Shaping a minibinder against Perkinsus glutathione S-transferase

The starting design was a 63-residue minibinder that laid three strands and nearby loops against a helix and a neighbouring strand of glutathione S-transferase from Perkinsus. All structures were computer models, and binding effects were predicted from them rather than measured.

Target sequence: MSDLVLYTFLPSNNCLRVEMTLREKGLPYERKEIDIFKGEHKTKEYLAINPRGTVPCLAHGPILIQDSVAAMQYLDMAFPNQASHRRSLGLTIIPQACLQYIYDFLQNLNTKNISFKVVFDKKSKSDLTDEAEALLKELSLWEGYLQGKEYLVEDFTLADIAVFPVVSQLRQWLGLDLEKYPNLGRWYRNMRGRPSIKDHPYFTCDEKIDEIFGTVAEKRLVFRD

Starting binder: MELRAEKLRFRVKGKEVRATVVSLKHDGEENFLALVKVEGLHYVIPVRSPESGEREAKEYLSQ

Here is the predicted structure of the unmutated complex.
Amino acid sequence: MSDLVLYTFLPSNNCLRVEMTLREKGLPYERKEIDIFKGEHKTKEYLAINPRGTVPCLAHGPILIQDSVAAMQYLDMAFPNQASHRRSLGLTIIPQACLQYIYDFLQNLNTKNISFKVVFDKKSKSDLTDEAEALLKELSLWEGYLQGKEYLVEDFTLADIAVFPVVSQLRQWLGLDLEKYPNLGRWYRNMRGRPSIKDHPYFTCDEKIDEIFGTVAEKRLVFRD
Amino acid sequence: MELRAEKLRFRVKGKEVRATVVSLKHDGEENFLALVKVEGLHYVIPVRSPESGEREAKEYLSQ
């Protein structure tokens, strides 16, 4: 069996990206929660494993991968579809198309994600008007990419896994209304229905976030009028 | 699965690049991946062998 360990923090969209990949490929792994709110990422124990003190950290034997997009690419390439129960998520079948969307996401959508400014920097809706407008404009492009397609490349790939946690976080934490984006809305519902995702506790952790930060949900809802 | 890791350092366009070439042997199949970090960006590059990994990673990063 693989000797994969995922050091993860439940509310993190980056961590979800790696865990979705593990689950979609049917890879056995050990899940080790690192509670950022309790400072566990800064302990001597964790820093001995990951000197950067970040999550996610994917360990595969002596190999450590600390970037979420690199980790999911590694998993797809290191565990290619050798049998019917493991699938390539695009990189061994349609790599150019899959990578095009991953890099577009990294350069254009991920850089406009404002969720951490709201949650950790305590920014309000009025503090982020220009940033929210830029993000909504970017999402209109992604709405267009999905026109006539079930997933970004047509079939489900790592490109969908790369993007989904950010859109989910914007919807769940910041009140993003997908009714104005019918293709993204359809895509989001399809993603939420996947066995690798639908019962994941990431989608029920909002109470933990509110409890820790003392923030009523309405103060976080940047996209609600 | 058998795992081997070999660290490399080389230069591309005047910048030092650090890479790890991972050799993965599973079910009689052997694959090689170069894990590369350049200017804070991480790349996972399939390569044909540990011996050719530096050349192939350089070619990838030069485009």

The binder's L24, L33, L35, V44 and P46 covered a largely nonpolar helical face made of target A70, Q73, Y74, M77 and A78. Binder L3 rested on target H60 and P62, and binder V22 on target I63. Binder H42 touched target D67 and A70, while binder K37 lay near the similarly charged target R52. Each design below was compared with the parent, meaning the best design up to that point.

The first design combined L to P at position 33 with V to I at position 44, and the predicted effect was negative. Both original residues had touched target Y74 and M77, but the variant could not be placed reliably. Proline lacks the backbone NH used in strand pairing, making it a plausible cause, although isoleucine may have contributed.

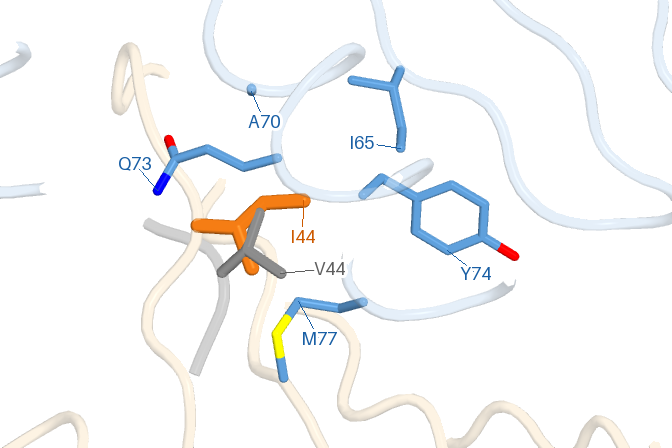
V to I at binder position 44 near target A70, Q73, Y74 and M77, with the old side chain gray, the new one orange and target residues blue. These views use one predicted model apiece and draw its polar contacts as dashes; the text goes by what most predictions agree on, which may be fewer bonds.

L to F at position 3, together with E to D at position 29, had a neutral predicted effect. L3 had contacted target H60 and P62, whereas binder E29 had no consistent partner. The new binding geometry was too uncertain to interpret, and the parent was kept.

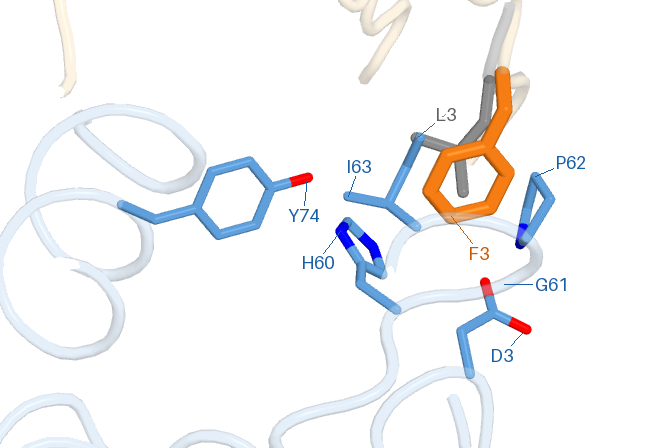
L to F at binder position 3, beside target H60, P62 and I63.

Pairing E to D at position 29 with Y to W at position 43 was also predicted to be neutral. Tryptophan lay against target Y103, which tyrosine had only grazed, and position 29 remained unengaged. The binder shifted, gaining contacts with target I63 and a hydrogen bond to the target backbone at A78, while its L33 and L35 lost some packing. These changes may have cancelled, and neither edit was retained.

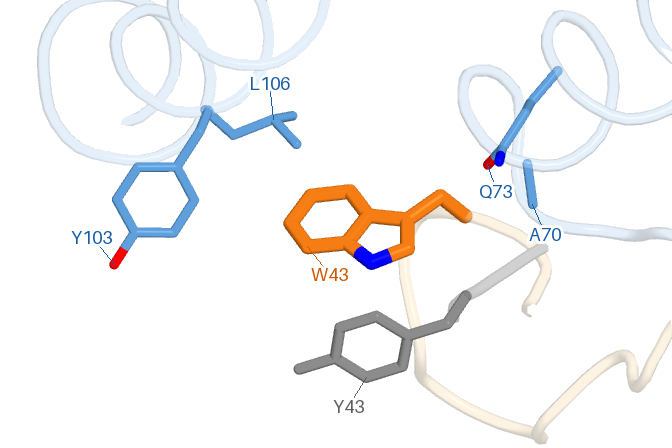
Y to W at binder position 43, with target Y103 and L106.

The next design carried L to E at position 33 and K to L at position 37. Its predicted effect was strongly positive, and it became the parent. Where lysine had held a positive charge near target R52, leucine packed against target I65 and Y74. The binder shifted, and its E39 formed a salt bridge with that arginine. Position 33 left target Y74, M77 and A78 and only brushed target R87 and S88. Replacing repulsion with nonpolar packing probably helped, though the two edits were not separated here.

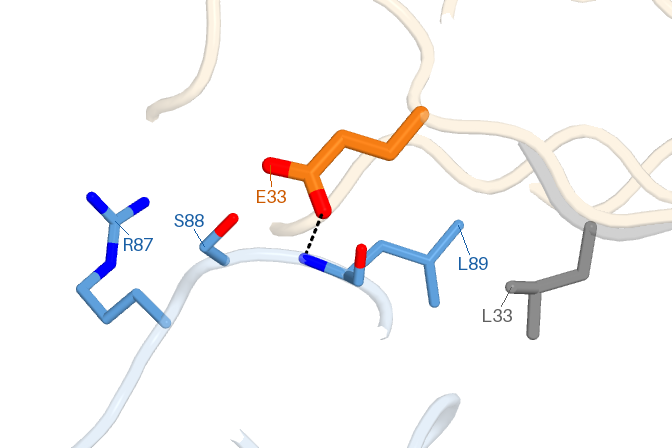
L to E at binder position 33 near target R87, S88 and L89, with the old binder laid onto the new pose.

For L to I at position 24 with E to A at position 33, the predicted effect was strongly negative. L24 had rested on target A78, and binder E33 had made only glancing contact. No dependable pose emerged, so contacts could not explain the loss.

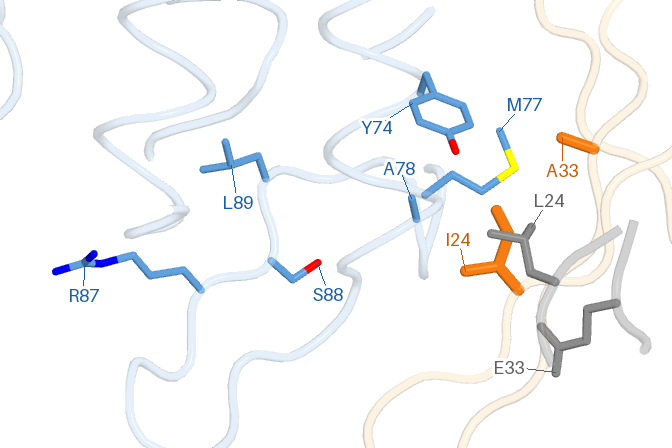
L to I at binder position 24 and E to A at position 33, with target M77, A78, R87 and S88.

L to Y at position 35 and L to P at position 37 together gave a large negative predicted effect. These leucines had covered target I65, Y74 and M77, and the variant's placement was uncertain. Tyrosine may have crowded the interface, proline may have distorted the strand, or both.

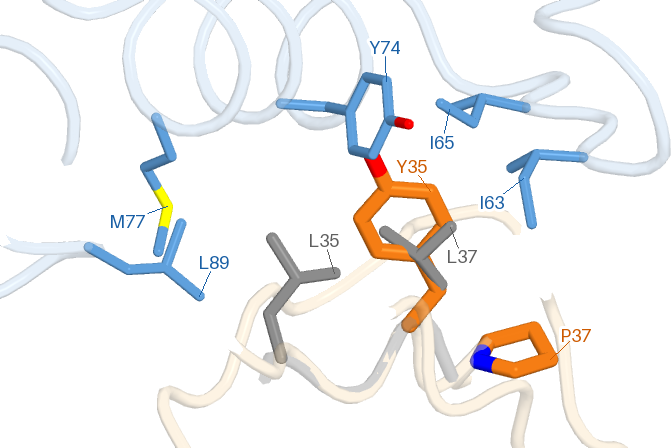
L to Y at binder position 35 and L to P at position 37, laid onto the parent's pose near target I65, Y74 and M77.

A single edit, V to A at position 44, had a positive predicted effect and was carried forward. Alanine gave up valine's contacts with target Y74 and M77 but kept those with target A70 and Q73, including a backbone hydrogen bond to the latter. The binder resettled, bringing its L24 onto target Y74 and M77 and its H26 onto target A78, at some cost in contacts at positions 37 and 42. The smaller side chain seemed to let the sheet sit more favorably against the helix.

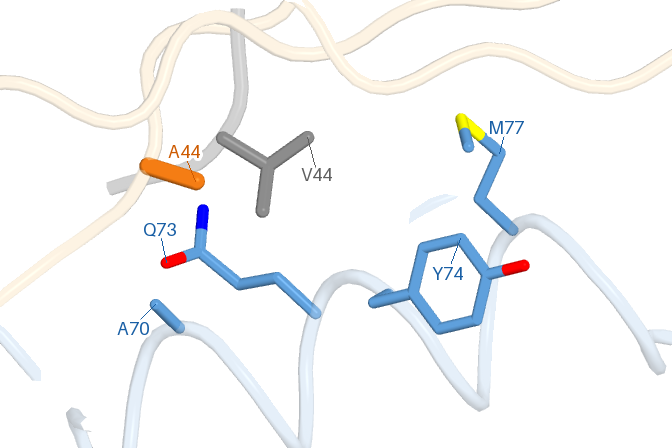
V to A at binder position 44, facing target A70, Q73, Y74 and M77.

On this new parent, L to Y at position 3 was predicted to have a negative effect. Tyrosine kept leucine's contacts with target H60, P62 and I63 and added a hydrogen bond to the histidine. However, binder A5 came off target I63, and binder L37 off target I65. The added bond apparently did not repay the packing lost elsewhere.

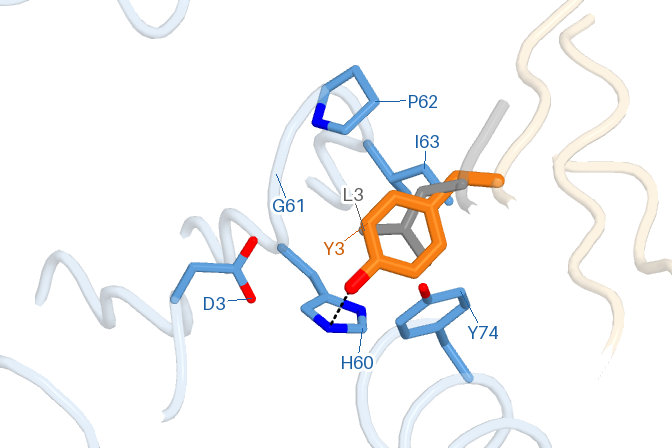
L to Y at binder position 3, beside target H60, P62 and I63.

The predicted effect of H to R at position 42 was strongly negative. Histidine had hydrogen-bonded to target D67, while arginine merely skimmed that residue and others nearby. Binder L3 also lost target H60 and P62, although some contacts formed elsewhere. Opposite charges need suitable geometry to pair, and arginine may have been too long for this site.

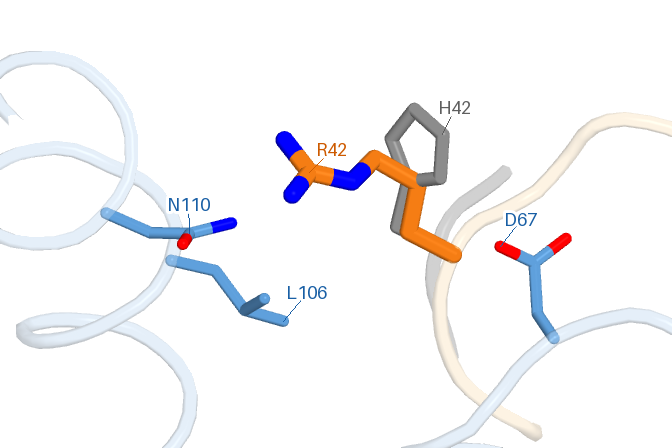
H to R at binder position 42, with target D67, L106 and N110.

Combining L to K at position 37 with H to N at position 42 produced a strongly negative predicted effect. Position 37 left target I65 for target D67, while position 42 traded its hydrogen bond to that aspartate for contact with target L106. Binder A44 also lost its packing against target Q73. A charged side chain was probably a poor substitute for leucine on a nonpolar patch.

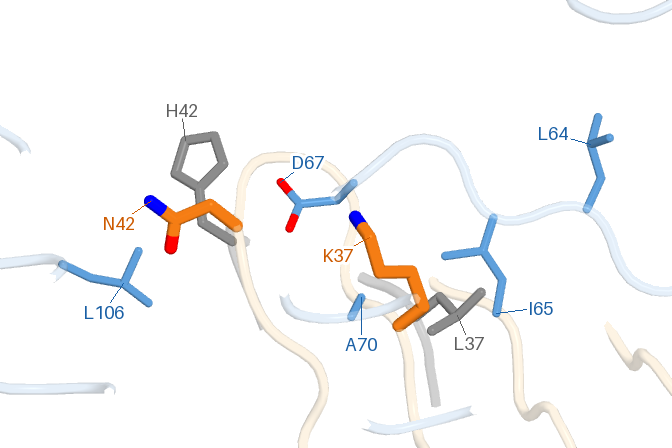
L to K at binder position 37 and H to N at position 42, near target I65, D67 and L106.

With L to F at position 3 and A to D at position 34, the prediction was again strongly negative. L3 had covered target H60, P62 and I63, and binder A34 had scarcely reached target M77. The variant gave no trustworthy pose. Since phenylalanine had been tolerated in an earlier background, aspartate, which is charged and forms strands poorly, was the likelier cause.

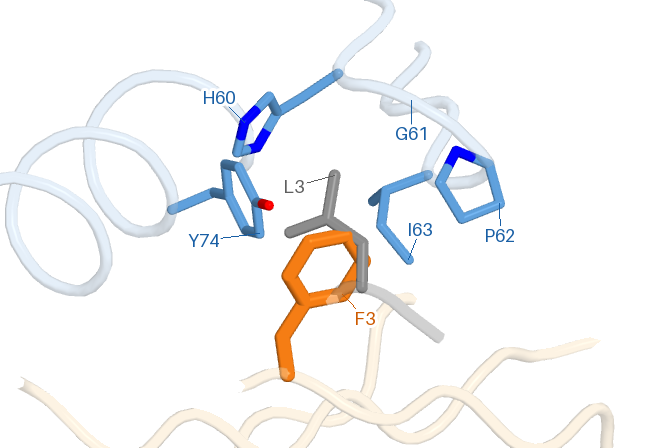
L to F at binder position 3, with target H60, P62, I63 and Y74.

H to N at position 42, this time with G to A at position 53, was neutral in the prediction, and the parent stayed. Asparagine again exchanged the bond to target D67 for contact with target L106. Position 53, in the binder's helix, had no lasting target contact before or after. This suggested that lysine at position 37 had caused most of the loss when it accompanied asparagine.

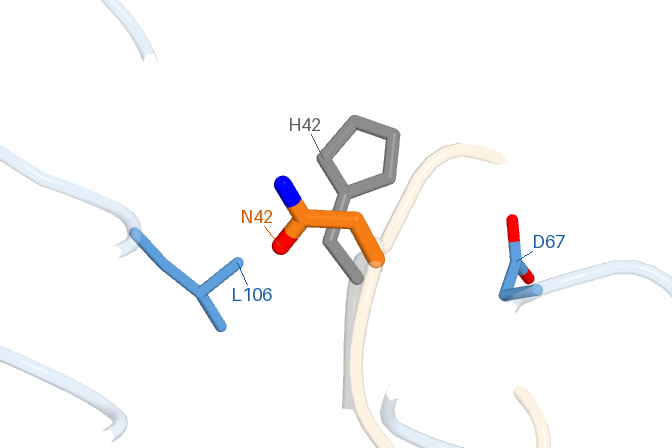
H to N at binder position 42, near target D67 and L106.

A to P at position 5 had a large negative predicted effect. Proline kept alanine's contact with target I63 and added target P62, but binder E33 lost its packing against target M77, as did binder L35 and A44 against target Q73. A disturbance in the first strand may have spread across the sheet.

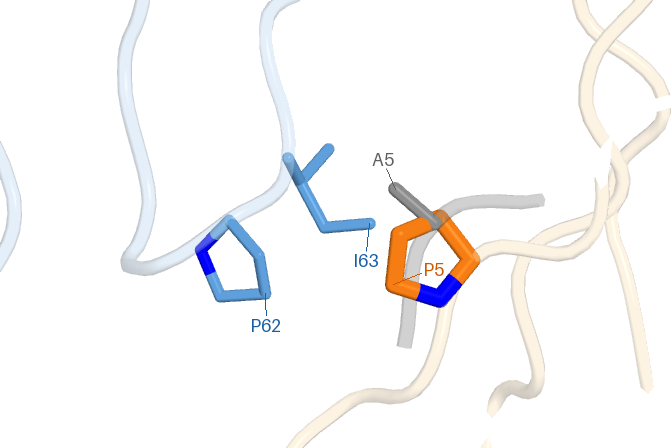
A to P at binder position 5, beside target P62 and I63.

The design with L to V at position 3 and A to G at position 44 showed a negative predicted effect. Valine still touched target P62 and I63 but no longer reached target H60. Glycine preserved the backbone hydrogen bond but lost alanine's packing against target A70 and Q73. Either truncation could have been responsible.

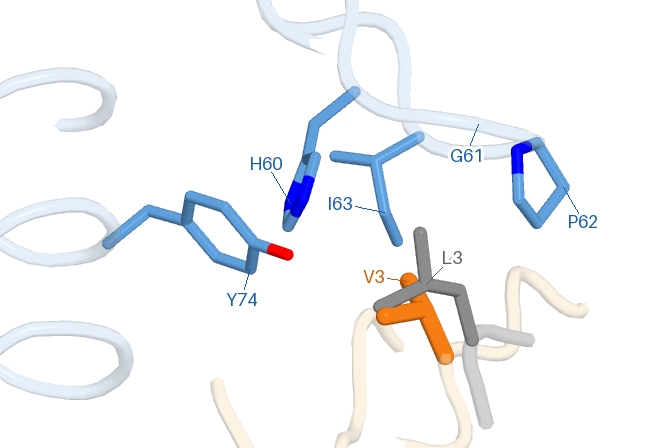
L to V at binder position 3, near target H60, P62 and I63.

L to V at position 24 with L to M at position 35 gave a positive predicted effect, and both edits entered the parent. Position 24 still contacted target Y74, M77 and A78, and position 35 still contacted target Q73, Y74 and M77. The unchanged partners left the gain unexplained, though compact valine and flexible methionine may have fitted the shared surface more closely.

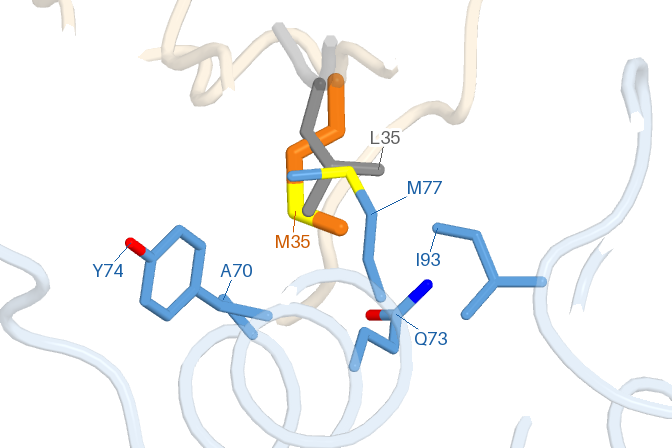
L to M at binder position 35, facing target Q73, Y74 and M77.

For V to I at position 24 with M to N at position 35, the predicted effect was strongly negative. Isoleucine retained only target A78 and asparagine only target M77, so both lost target Y74. Binder M1 also left target F79. Short, polar asparagine probably suited this face poorly, but isoleucine could have shared the blame.

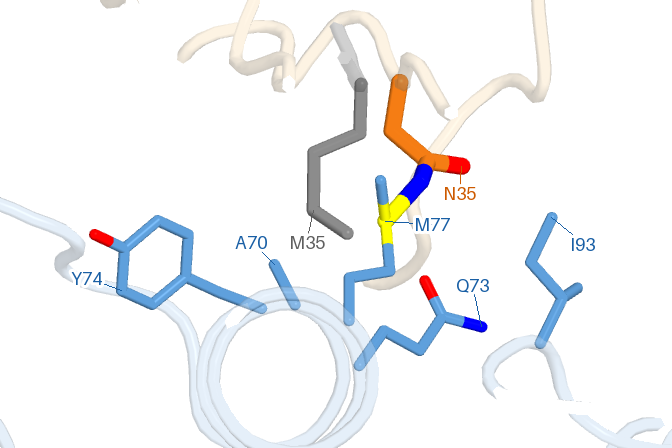
M to N at binder position 35, facing target Q73, Y74 and M77.

The best design overall differed from the start by V24, E33, M35, L37 and A44. Their combined predicted effect was strongly positive, and the interface was modelled with confidence.

Final binder: MELRAEKLRFRVKGKEVRATVVSVKHDGEENFEAMVLVEGLHYAIPVRSPESGEREAKEYLSQ

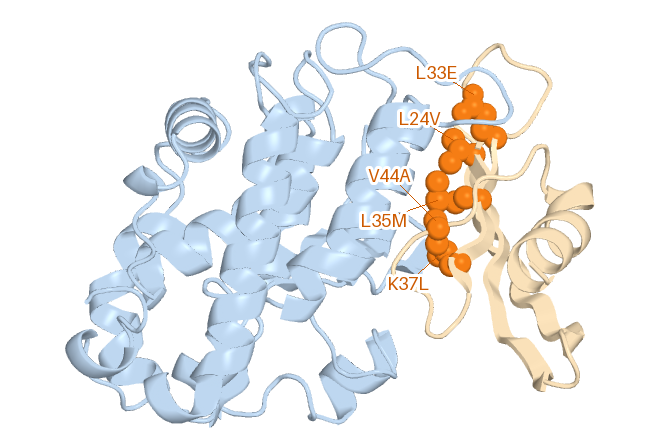
The whole final complex, with the target pale blue, the binder pale orange and side chains that differ from the start as orange spheres.

The predictions favored moderately sized nonpolar side chains over the target's Y74 and M77, with valine at binder position 24 and methionine at 35 the best pair tried. They preferred leucine to lysine at position 37, where it covered target I65 and binder E39 paired with target R52. Position 44 did best with alanine against target A70 and Q73, and leucine at position 3 served well across target H60, P62 and I63. Near target D67, position 42 accepted histidine or asparagine. The predicted choices to avoid were arginine at 42, lysine at 37, tyrosine at 3 and proline within the strands, with less certain warnings, drawn from paired edits, against isoleucine at 24, aspartate at 34, asparagine or tyrosine at 35 and glycine at 44.